Client: A cysteine, the only one in the target, sits among aromatic rings at the site this nanobody covers. The target is a bacterial HTH OST-type domain-containing protein.

Target sequence: MRKESIPVDLDIVNDIIKELFNKKDVIRTSDIIRQYCGGFYSNKGISAFRSFNAQFGKLLKRNEEFLGIHEVRAGVSEKDDLDHPTTTSEWEGSVS

Starting nanobody: QVQLQESGGGLVQPGGSLRLSCAASGSISSIGTMGWYRQAPGKQREQVATILRSGTAYYADSVKGRFTISRDNAKNTVYLQMNSLKPEDTAVYYCNAWFRVSRRGFADSWGQGTQVTVSS

Predicted complex (target, then binder):
């Protein structure tokens, strides 16, 4: 089992990423969080360093090689699961 | 604030079966991913089976075809049906679940574990 500062299982994250790429060429951090955690909510009122969404994004960034992804856009506008405005990052598959 | 309680462990002969259960209790609105992990003496804890809220399941290679994870979202309970048990499956089995702790956050919780011993 691979452990990170947020205690997600990177092997499960990797499986989610593969499933998402079966449907899309570009995937979002928010979609990975929705699959793993059961929802996606804005970080409003929480610093970027301590927010769950930001820490999840940093986990993805630190593990780009293992996950086979690279970030292609940051600050992409969307709505969270309560219809609040927020942002996320987008990823493409990396050629090994 | 969320507690996980495993049950169903015990001593079983090789080739036997056990069914583990893990019930979540406490003040939660919903649970995301749930799973089973195990730790044998002298080894690191390893993932055994994980099930998303949707019912999509993932398994360690060592248990594929022998173990089945399922969940009952109304009861906030996850199950592990373990068939064709081998001595190598001997471990303490831990339940893990992800849940919403605030409007904007998630955390996980672990049970205290249940012993599974496969021996003749």
């Amino acid at each position: 089992m691979r452990k990170e500062s947020i205690p997600v299982d990177l092997d499960i994250v990797n499986d989610i990423i593969k499933e998402l790429f079966n449907k899309k060429d570009v995937i979002r951090t928010s979609d990975i969080i929705r699959q793993y955690c059961g929802g996606f909510y804005s970080n409003k009122g929480i610093s970027a360093f301590r927010s769950f969404n930001a820490q999840f994004g940093k986990l993805l960034k630190r593990n780009e090689e293992f996950l086979g992804i690279h970030e292609v856009r940051a600050g992409v506008s969307e709505k969270d699961d309560l219809d609040h405005p927020t942002t996320t990052s987008e990823w493409e598959g990396s050629v090994s | 604030q969320v507690q996980l309680q495993e049950s169903g462990g015990g001593l079983v002969q090789p080739g036997g079966s056990l069914r583990l259960s893990c019930a979540a209790s406490g003040s939660i609105s919903s649970i995301g991913t749930m799973g089973w992990y195990r730790q044998a003496p002298g080894k690191q804890r390893e993932q055994v089976a994980t099930i998303l809220r949707s019912g999509t399941a993932y398994y360690a290679d060592s248990v594929k075809g022998r173990f089945t994870i399922s969940r009952d979202n109304a009861k906030n309970t996850v199950y592990l049906q373990m068939n064709s048990l081998k001595p190598e499956d001997t471990a303490v089995y831990y339940c893990n679940a992800w849940f919403r702790v605030s409007r904007r956050g998630f955390a996980d919780s672990w049970g205290q574990g249940t012993q599974v011993t496969v021996s003749s």

How do they fit together?

Consultant: All structures and outcomes here are a model's predictions, plausible but untested by experiment. Numbering is sequential along each chain, with no antibody scheme. The cysteine is target Cys37, which the binder's CDR3 covers along with Tyr41 and Phe52. Binder CDR1 meets target Tyr36, CDR2 lies against Ile12, and the framework reaches Asp9.

Client: What happens with W98Y and F106G in CDR3?

Consultant: Computed binding goes down. Binder Tyr98 gives up the tryptophan's contacts with target Pro7, Val8 and Phe52, while Gly106 only grazes a patch the phenylalanine covered. The pose shifts, and lost nonpolar packing is the likely cost.

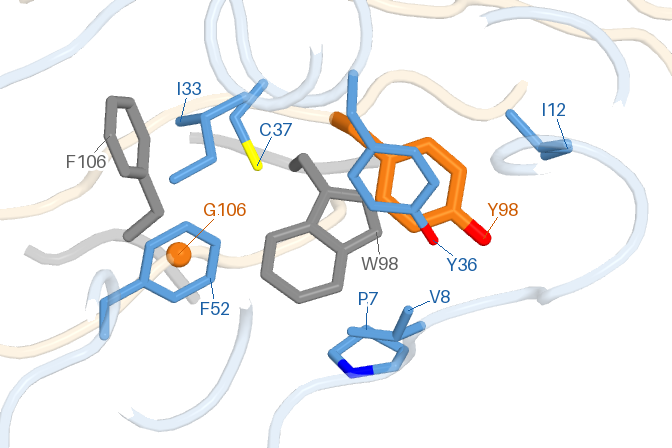
W98Y and F106G near target Tyr36, Cys37 and Phe52, with old side chains gray, new ones orange and target residues blue. Throughout, dashed lines are the polar contacts of just the one model drawn; a bond that most other predictions lack is treated as absent in the text.

Client: And Y58N in CDR2 with F106W?

Consultant: Computed binding goes up, making this the best design so far. Binder Asn58 trades a hydrogen bond to target Glu19 for one to Asp9, which binder Gln47 and Thr50 also bond as the pose shifts. Trp106 retains the packing on target Cys37, Tyr41 and Phe52 and adds a hydrogen bond to the Gly39 backbone. Either change could be responsible.

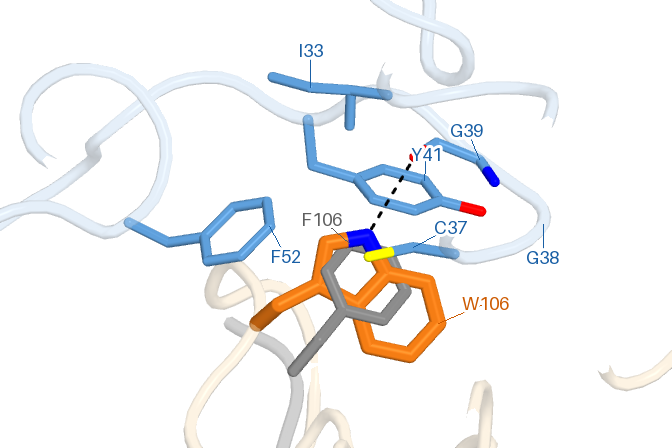
F106W beside target Cys37, Gly39, Tyr41 and Phe52.

Client: Building on that, what about R53I in CDR2 with W106V?

Consultant: Computed binding goes down sharply. The binder adopts a different pose, with Ile53 against target Gln35. Val106 lacks the tryptophan's contacts with target Gly39 and Tyr41, probably being too short to span the patch.

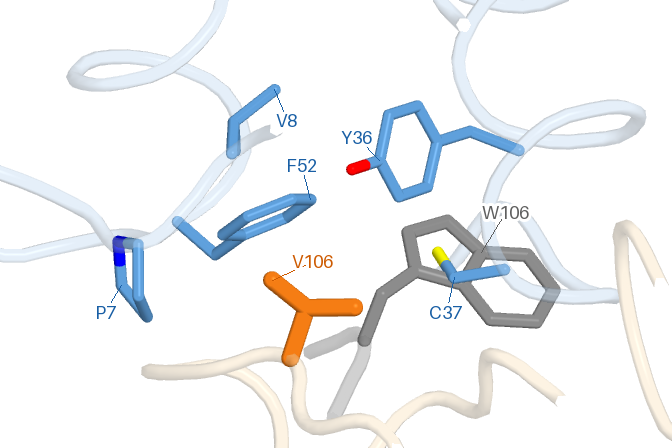
W106V near target Tyr36, Cys37 and Phe52, with the old binder laid onto the new pose.

Client: How do Y59R in CDR2 and W98M fare?

Consultant: Computed binding goes up, and both are carried forward. Binder position 59 has no steady contact either way. Flexible Met98 leaves target Ile6 and Pro7 and lies against Tyr36 and Phe52. Binder Tyr37 now bonds the target's Pro7 backbone, and binder Asp108 forms a salt bridge with target Lys3. Methionine may fit more easily, though its effect isn't isolated.

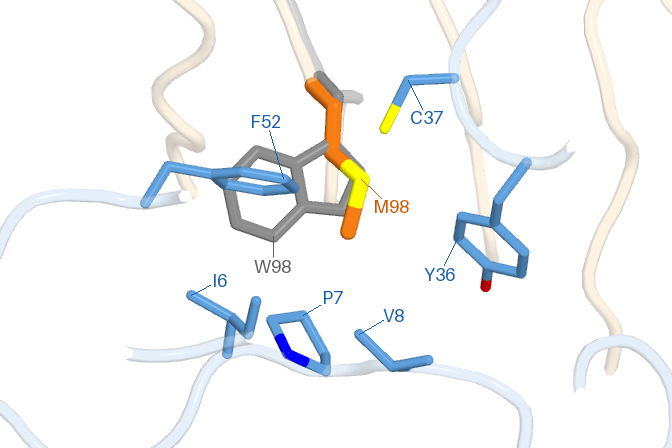
W98M near target Pro7, Tyr36 and Phe52.

Client: Suppose N58Y and W106F restore those starting residues?

Consultant: Computed binding goes down steeply, and the model cannot place the binder with confidence. The bonds that Asn58 and Trp106 made to target Asp9 and Gly39 may matter, but there are no reliable new contacts to read.

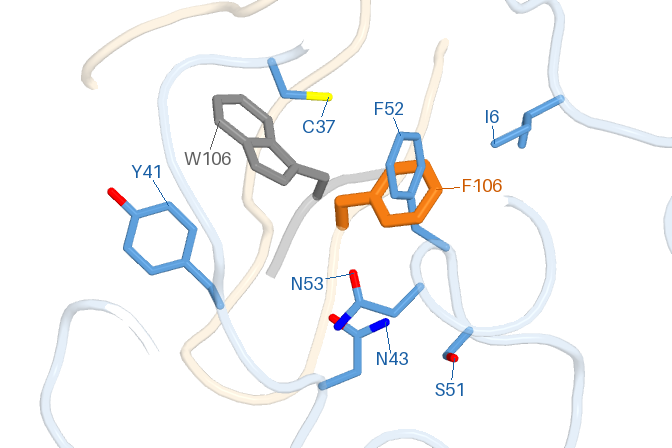
W106F near target Cys37, Tyr41 and Phe52, with the variant laid onto the earlier pose.

Client: What about T50L and N58Y, both in CDR2?

Consultant: Again computed binding goes down a long way. Both new side chains touch target Ile12, but both hydrogen bonds to Asp9 disappear. Its carboxylate probably needs small polar partners close by.

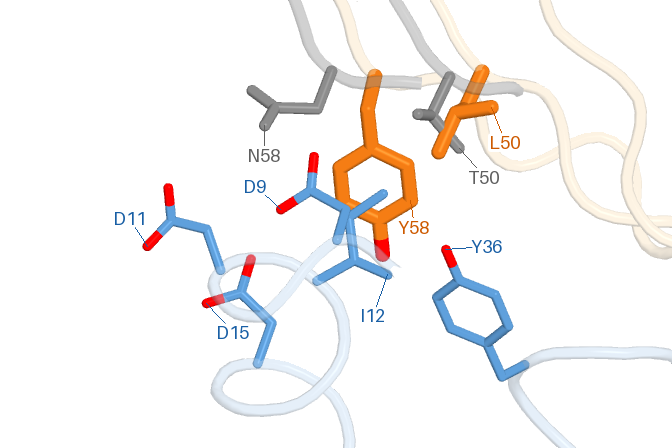
T50L and N58Y near target Asp9 and Ile12.

Client: And N58I with W106D?

Consultant: Computed binding goes down heavily, with no trustworthy pose. Isoleucine's side chain cannot bond to target Asp9, and aspartate would bring a charge to the largely nonpolar patch around Phe52. Either could hurt.

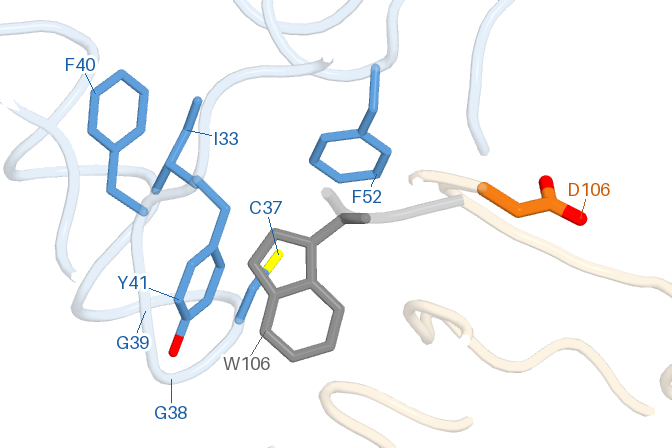
W106D near target Cys37, Tyr41 and Phe52, with the variant laid onto the earlier pose.

Client: What do R103F and W106V do in CDR3?

Consultant: They send computed binding far down. In a different pose, binder position 103 moves from target Leu82 to Ile46, and Val106 reaches only Cys37 and Phe52. Both variants with this valine rearrange, suggesting that the large ring helps hold the pose.

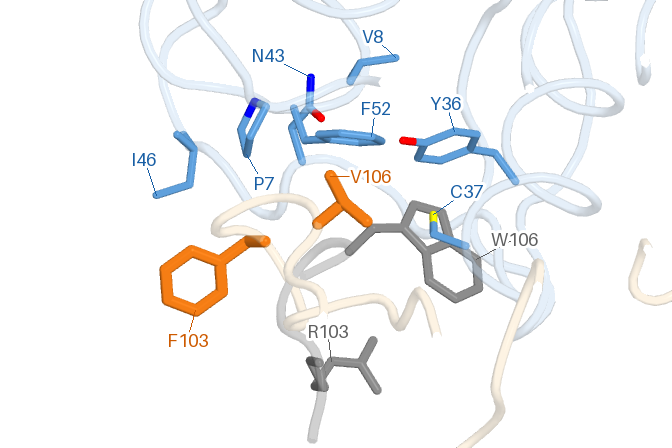
R103F and W106V near target Cys37, Ile46 and Phe52, with the old binder laid onto the new pose.

Client: How about N58K with R100S in CDR3?

Consultant: Computed binding goes down by a wide margin. Binder Lys58 gains a salt bridge to target Asp11 but loses the hydrogen bond to Asp9, and the bridge to target Lys3 also goes. Ser100 still touches target Tyr41, as the arginine did. The new charge pair apparently cannot cover the losses.

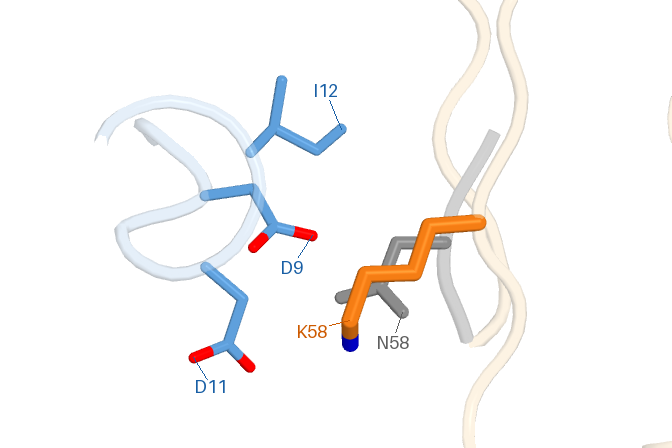
N58K beside target Asp9, Asp11 and Ile12.

Client: What comes of S102G and D108V, also in CDR3?

Consultant: Computed binding goes up, so this becomes the best design so far. Binder position 102 makes no steady contact before or after. Val108 gives up the salt bridge to target Lys3 and nestles against Ile6, Pro7 and Phe52, while binder Met98 also reaches Pro7. Covering this nonpolar cluster probably outweighs an exposed charge pair, although glycine could contribute by reshaping the loop.

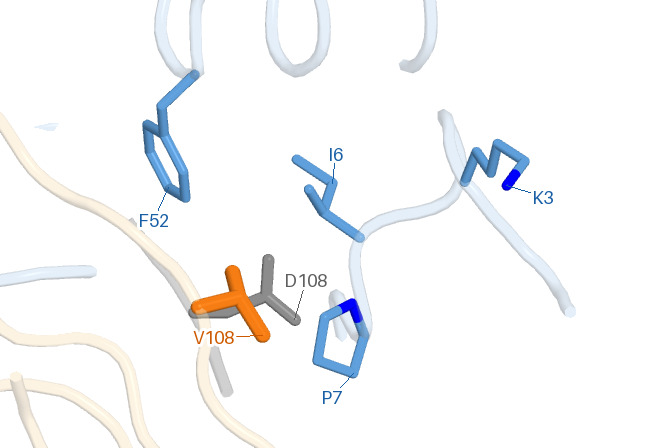
D108V among target Lys3, Ile6, Pro7 and Phe52.

Client: From there, what about G32R in CDR1 with L52T in CDR2?

Consultant: Computed binding goes down sharply, and the pose is uncertain. Binder Leu52 lay across target Ile12 and Tyr36, which threonine may cover poorly. Arginine could also crowd target Cys37, which the glycine only brushed.

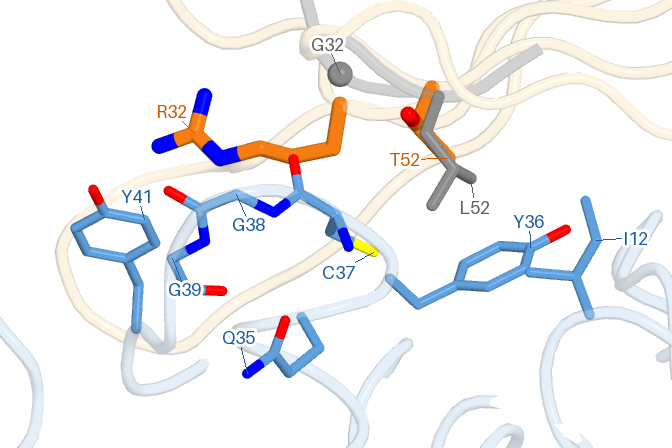
G32R and L52T near target Ile12, Tyr36 and Cys37, with the variant laid onto the earlier pose.

Client: And R103E with W106R?

Consultant: Computed binding goes far down, leaving no dependable pose. One change reverses the charge beside target Leu82, and the other puts a charge where the tryptophan met Cys37 and Phe52. The second looks chemically costly, but that is inference.

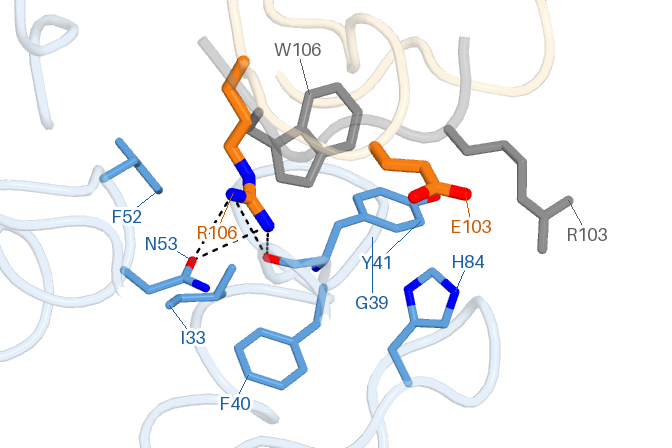
R103E and W106R near target Tyr41, Phe52 and His84.

Client: What about T56S in CDR2 with W106F?

Consultant: Computed binding goes down. Binder position 56 stays clear of the target, while Phe106 touches the same residues as the tryptophan but cannot bond to target Gly39. That points to the indole's hydrogen bond, or its larger surface, as useful.

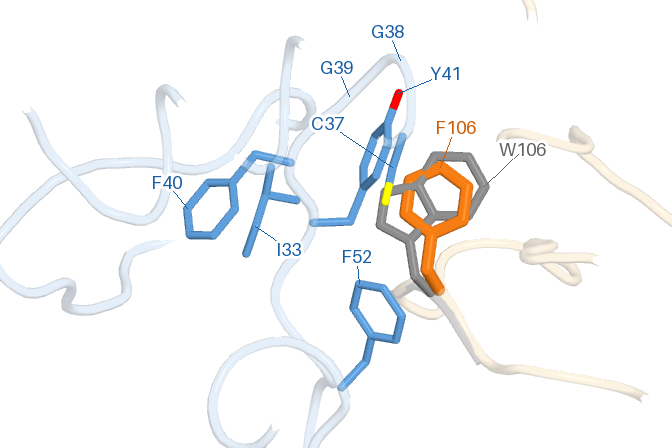
W106F beside target Cys37, Gly39, Tyr41 and Phe52.

Client: And R103V with W106M?

Consultant: Here computed binding goes down greatly. Binder Val103 loses the contact with target Leu82. Met106 still touches target Cys37, Tyr41 and Phe52 and gains a backbone hydrogen bond with Asn43, but loses Gly39. A flexible chain may be a poor substitute for the flat ring.

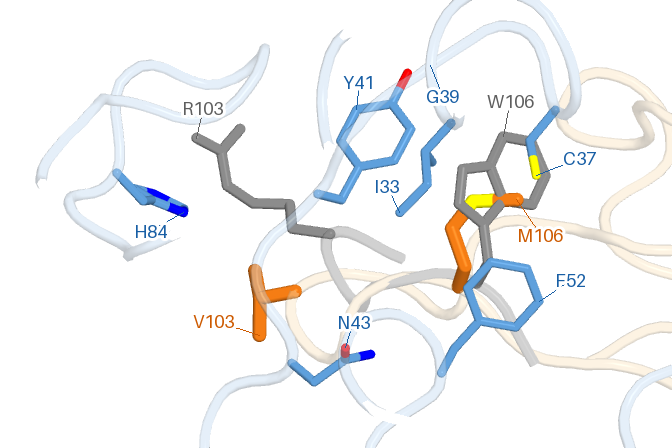
R103V and W106M near target Tyr41, Asn43 and Phe52.

Client: How do G105K and V108N fare in CDR3?

Consultant: Computed binding goes down steeply. Binder Lys105 adds contacts with target Tyr41, Ser42, Asn43 and Ser51, where glycine made hardly any. But polar Asn108 loses target Phe52 and only skims Ile6 and Pro7. Uncovering that cluster may be the cost, or the loop may need its glycine.

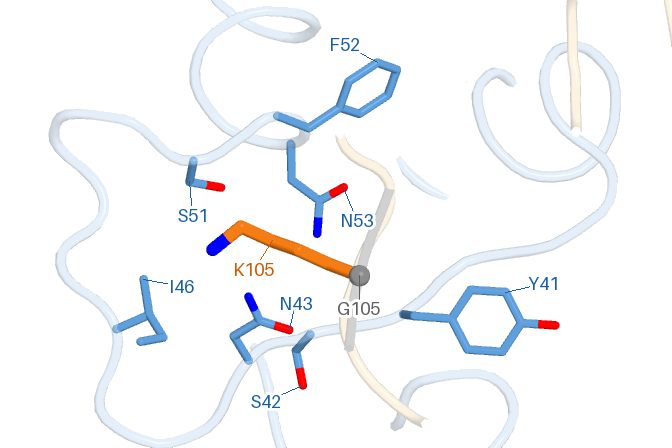
G105K near target Tyr41, Ser42, Asn43 and Ser51.

Client: What about T50Q with V108T?

Consultant: Computed binding goes down. Binder Gln50 bonds to target Tyr36 and the backbone of Pro7 and Asp9, but gives up threonine's packing on Asp9 and Ile12. Thr108, though shaped like valine, keeps only target Phe52. The extra hydrogen bonds apparently don't repay the lost packing.

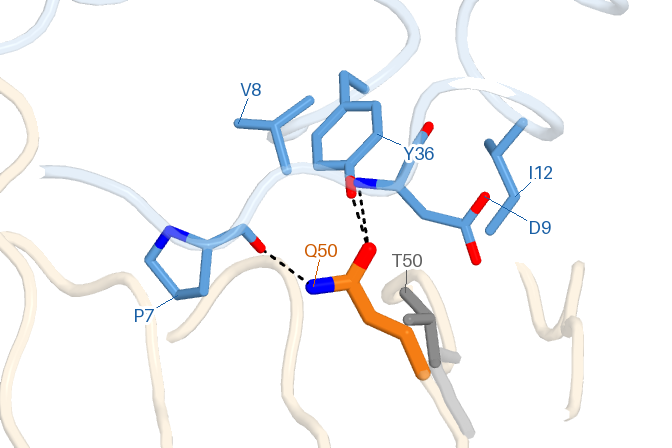
T50Q near target Pro7, Asp9, Ile12 and Tyr36.

Client: And L52F with N58D?

Consultant: There is a large move down in computed binding, with no reliable pose. Binder Asp58 would face the like charge of target Asp9, and phenylalanine may be too bulky for leucine's place against Ile12 and Tyr36.

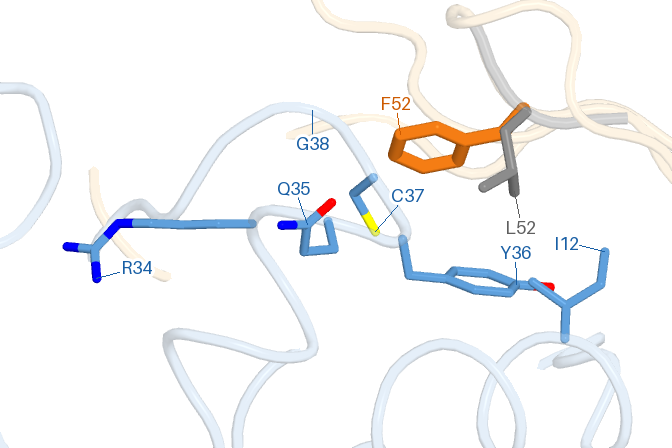
L52F near target Ile12 and Tyr36, with the variant laid onto the earlier pose.

Client: What happens with T50N and L52W?

Consultant: Computed binding goes down heavily, and the binder's placement is doubtful. Tryptophan may crowd target Ile12 and Tyr36, while asparagine may not reproduce threonine's combined bonding and packing at Asp9.

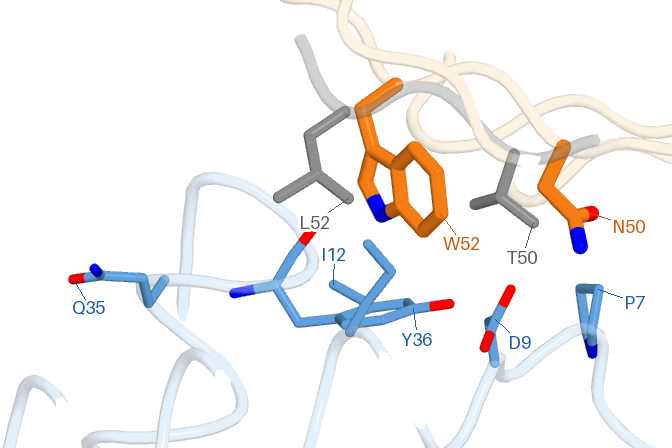
T50N and L52W near target Asp9, Ile12 and Tyr36.

Client: And T50A with R100E?

Consultant: Computed binding goes down sharply, again without a credible pose. Alanine removes the hydroxyl that bonded to target Asp9, and glutamate reverses the charge against target Tyr41. Their effects cannot be separated.

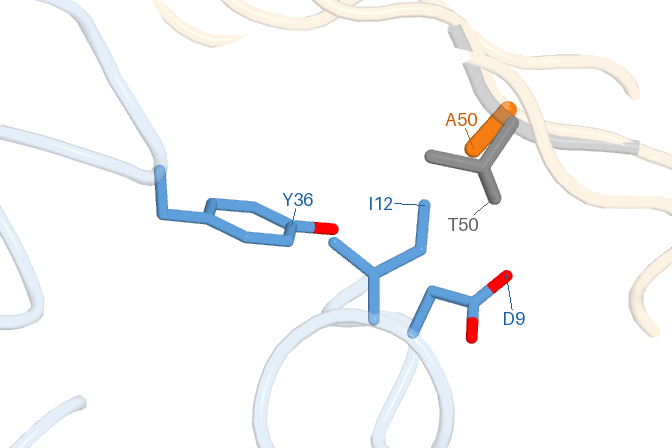
T50A near target Asp9, Ile12 and Tyr36, with the variant laid onto the earlier pose.

Client: Which design is best overall?

Consultant: The one carrying Y58N, Y59R, W98M, S102G, F106W and D108V. Its computed binding is far up on the start, and its interface is predicted with confidence.

Final nanobody: QVQLQESGGGLVQPGGSLRLSCAASGSISSIGTMGWYRQAPGKQREQVATILRSGTANRADSVKGRFTISRDNAKNTVYLQMNSLKPEDTAVYYCNAMFRVGRRGWAVSWGQGTQVTVSS

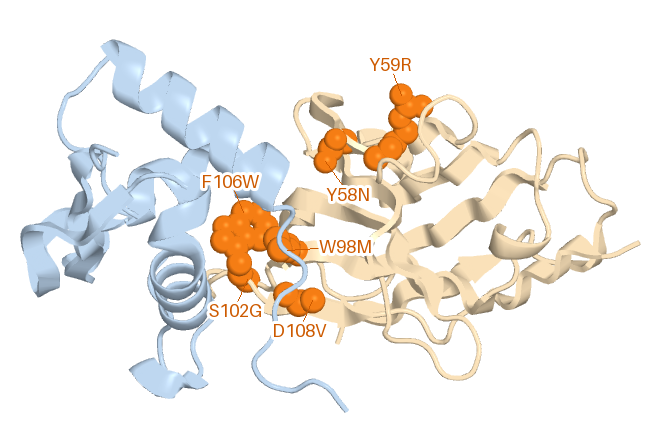
The whole final complex, with the target pale blue, the binder pale orange and side chains that differ from the start as orange spheres.

Client: So what does this target want from a binder?

Consultant: The predictions favor nonpolar packing combined with well-placed hydrogen bonds, though paired changes leave individual credit uncertain. Tryptophan at binder position 106 covers target Cys37, Tyr41 and Phe52 and bonds to the Gly39 backbone. Methionine at 98 and valine at 108 cover target Pro7 and Phe52, and leucine at 52 spans target Ile12 and Tyr36. Target Asp9 is best met by neutral hydrogen-bond donors, here binder Gln47, Thr50 and Asn58.

The predictions argue against smaller or charged residues at binder position 106, polar ones at 108, aromatic bulk at 52, and changes at 50 or 58 that give up the bonds to target Asp9. They do not favor adding a salt bridge or extra contacts at the expense of those interactions.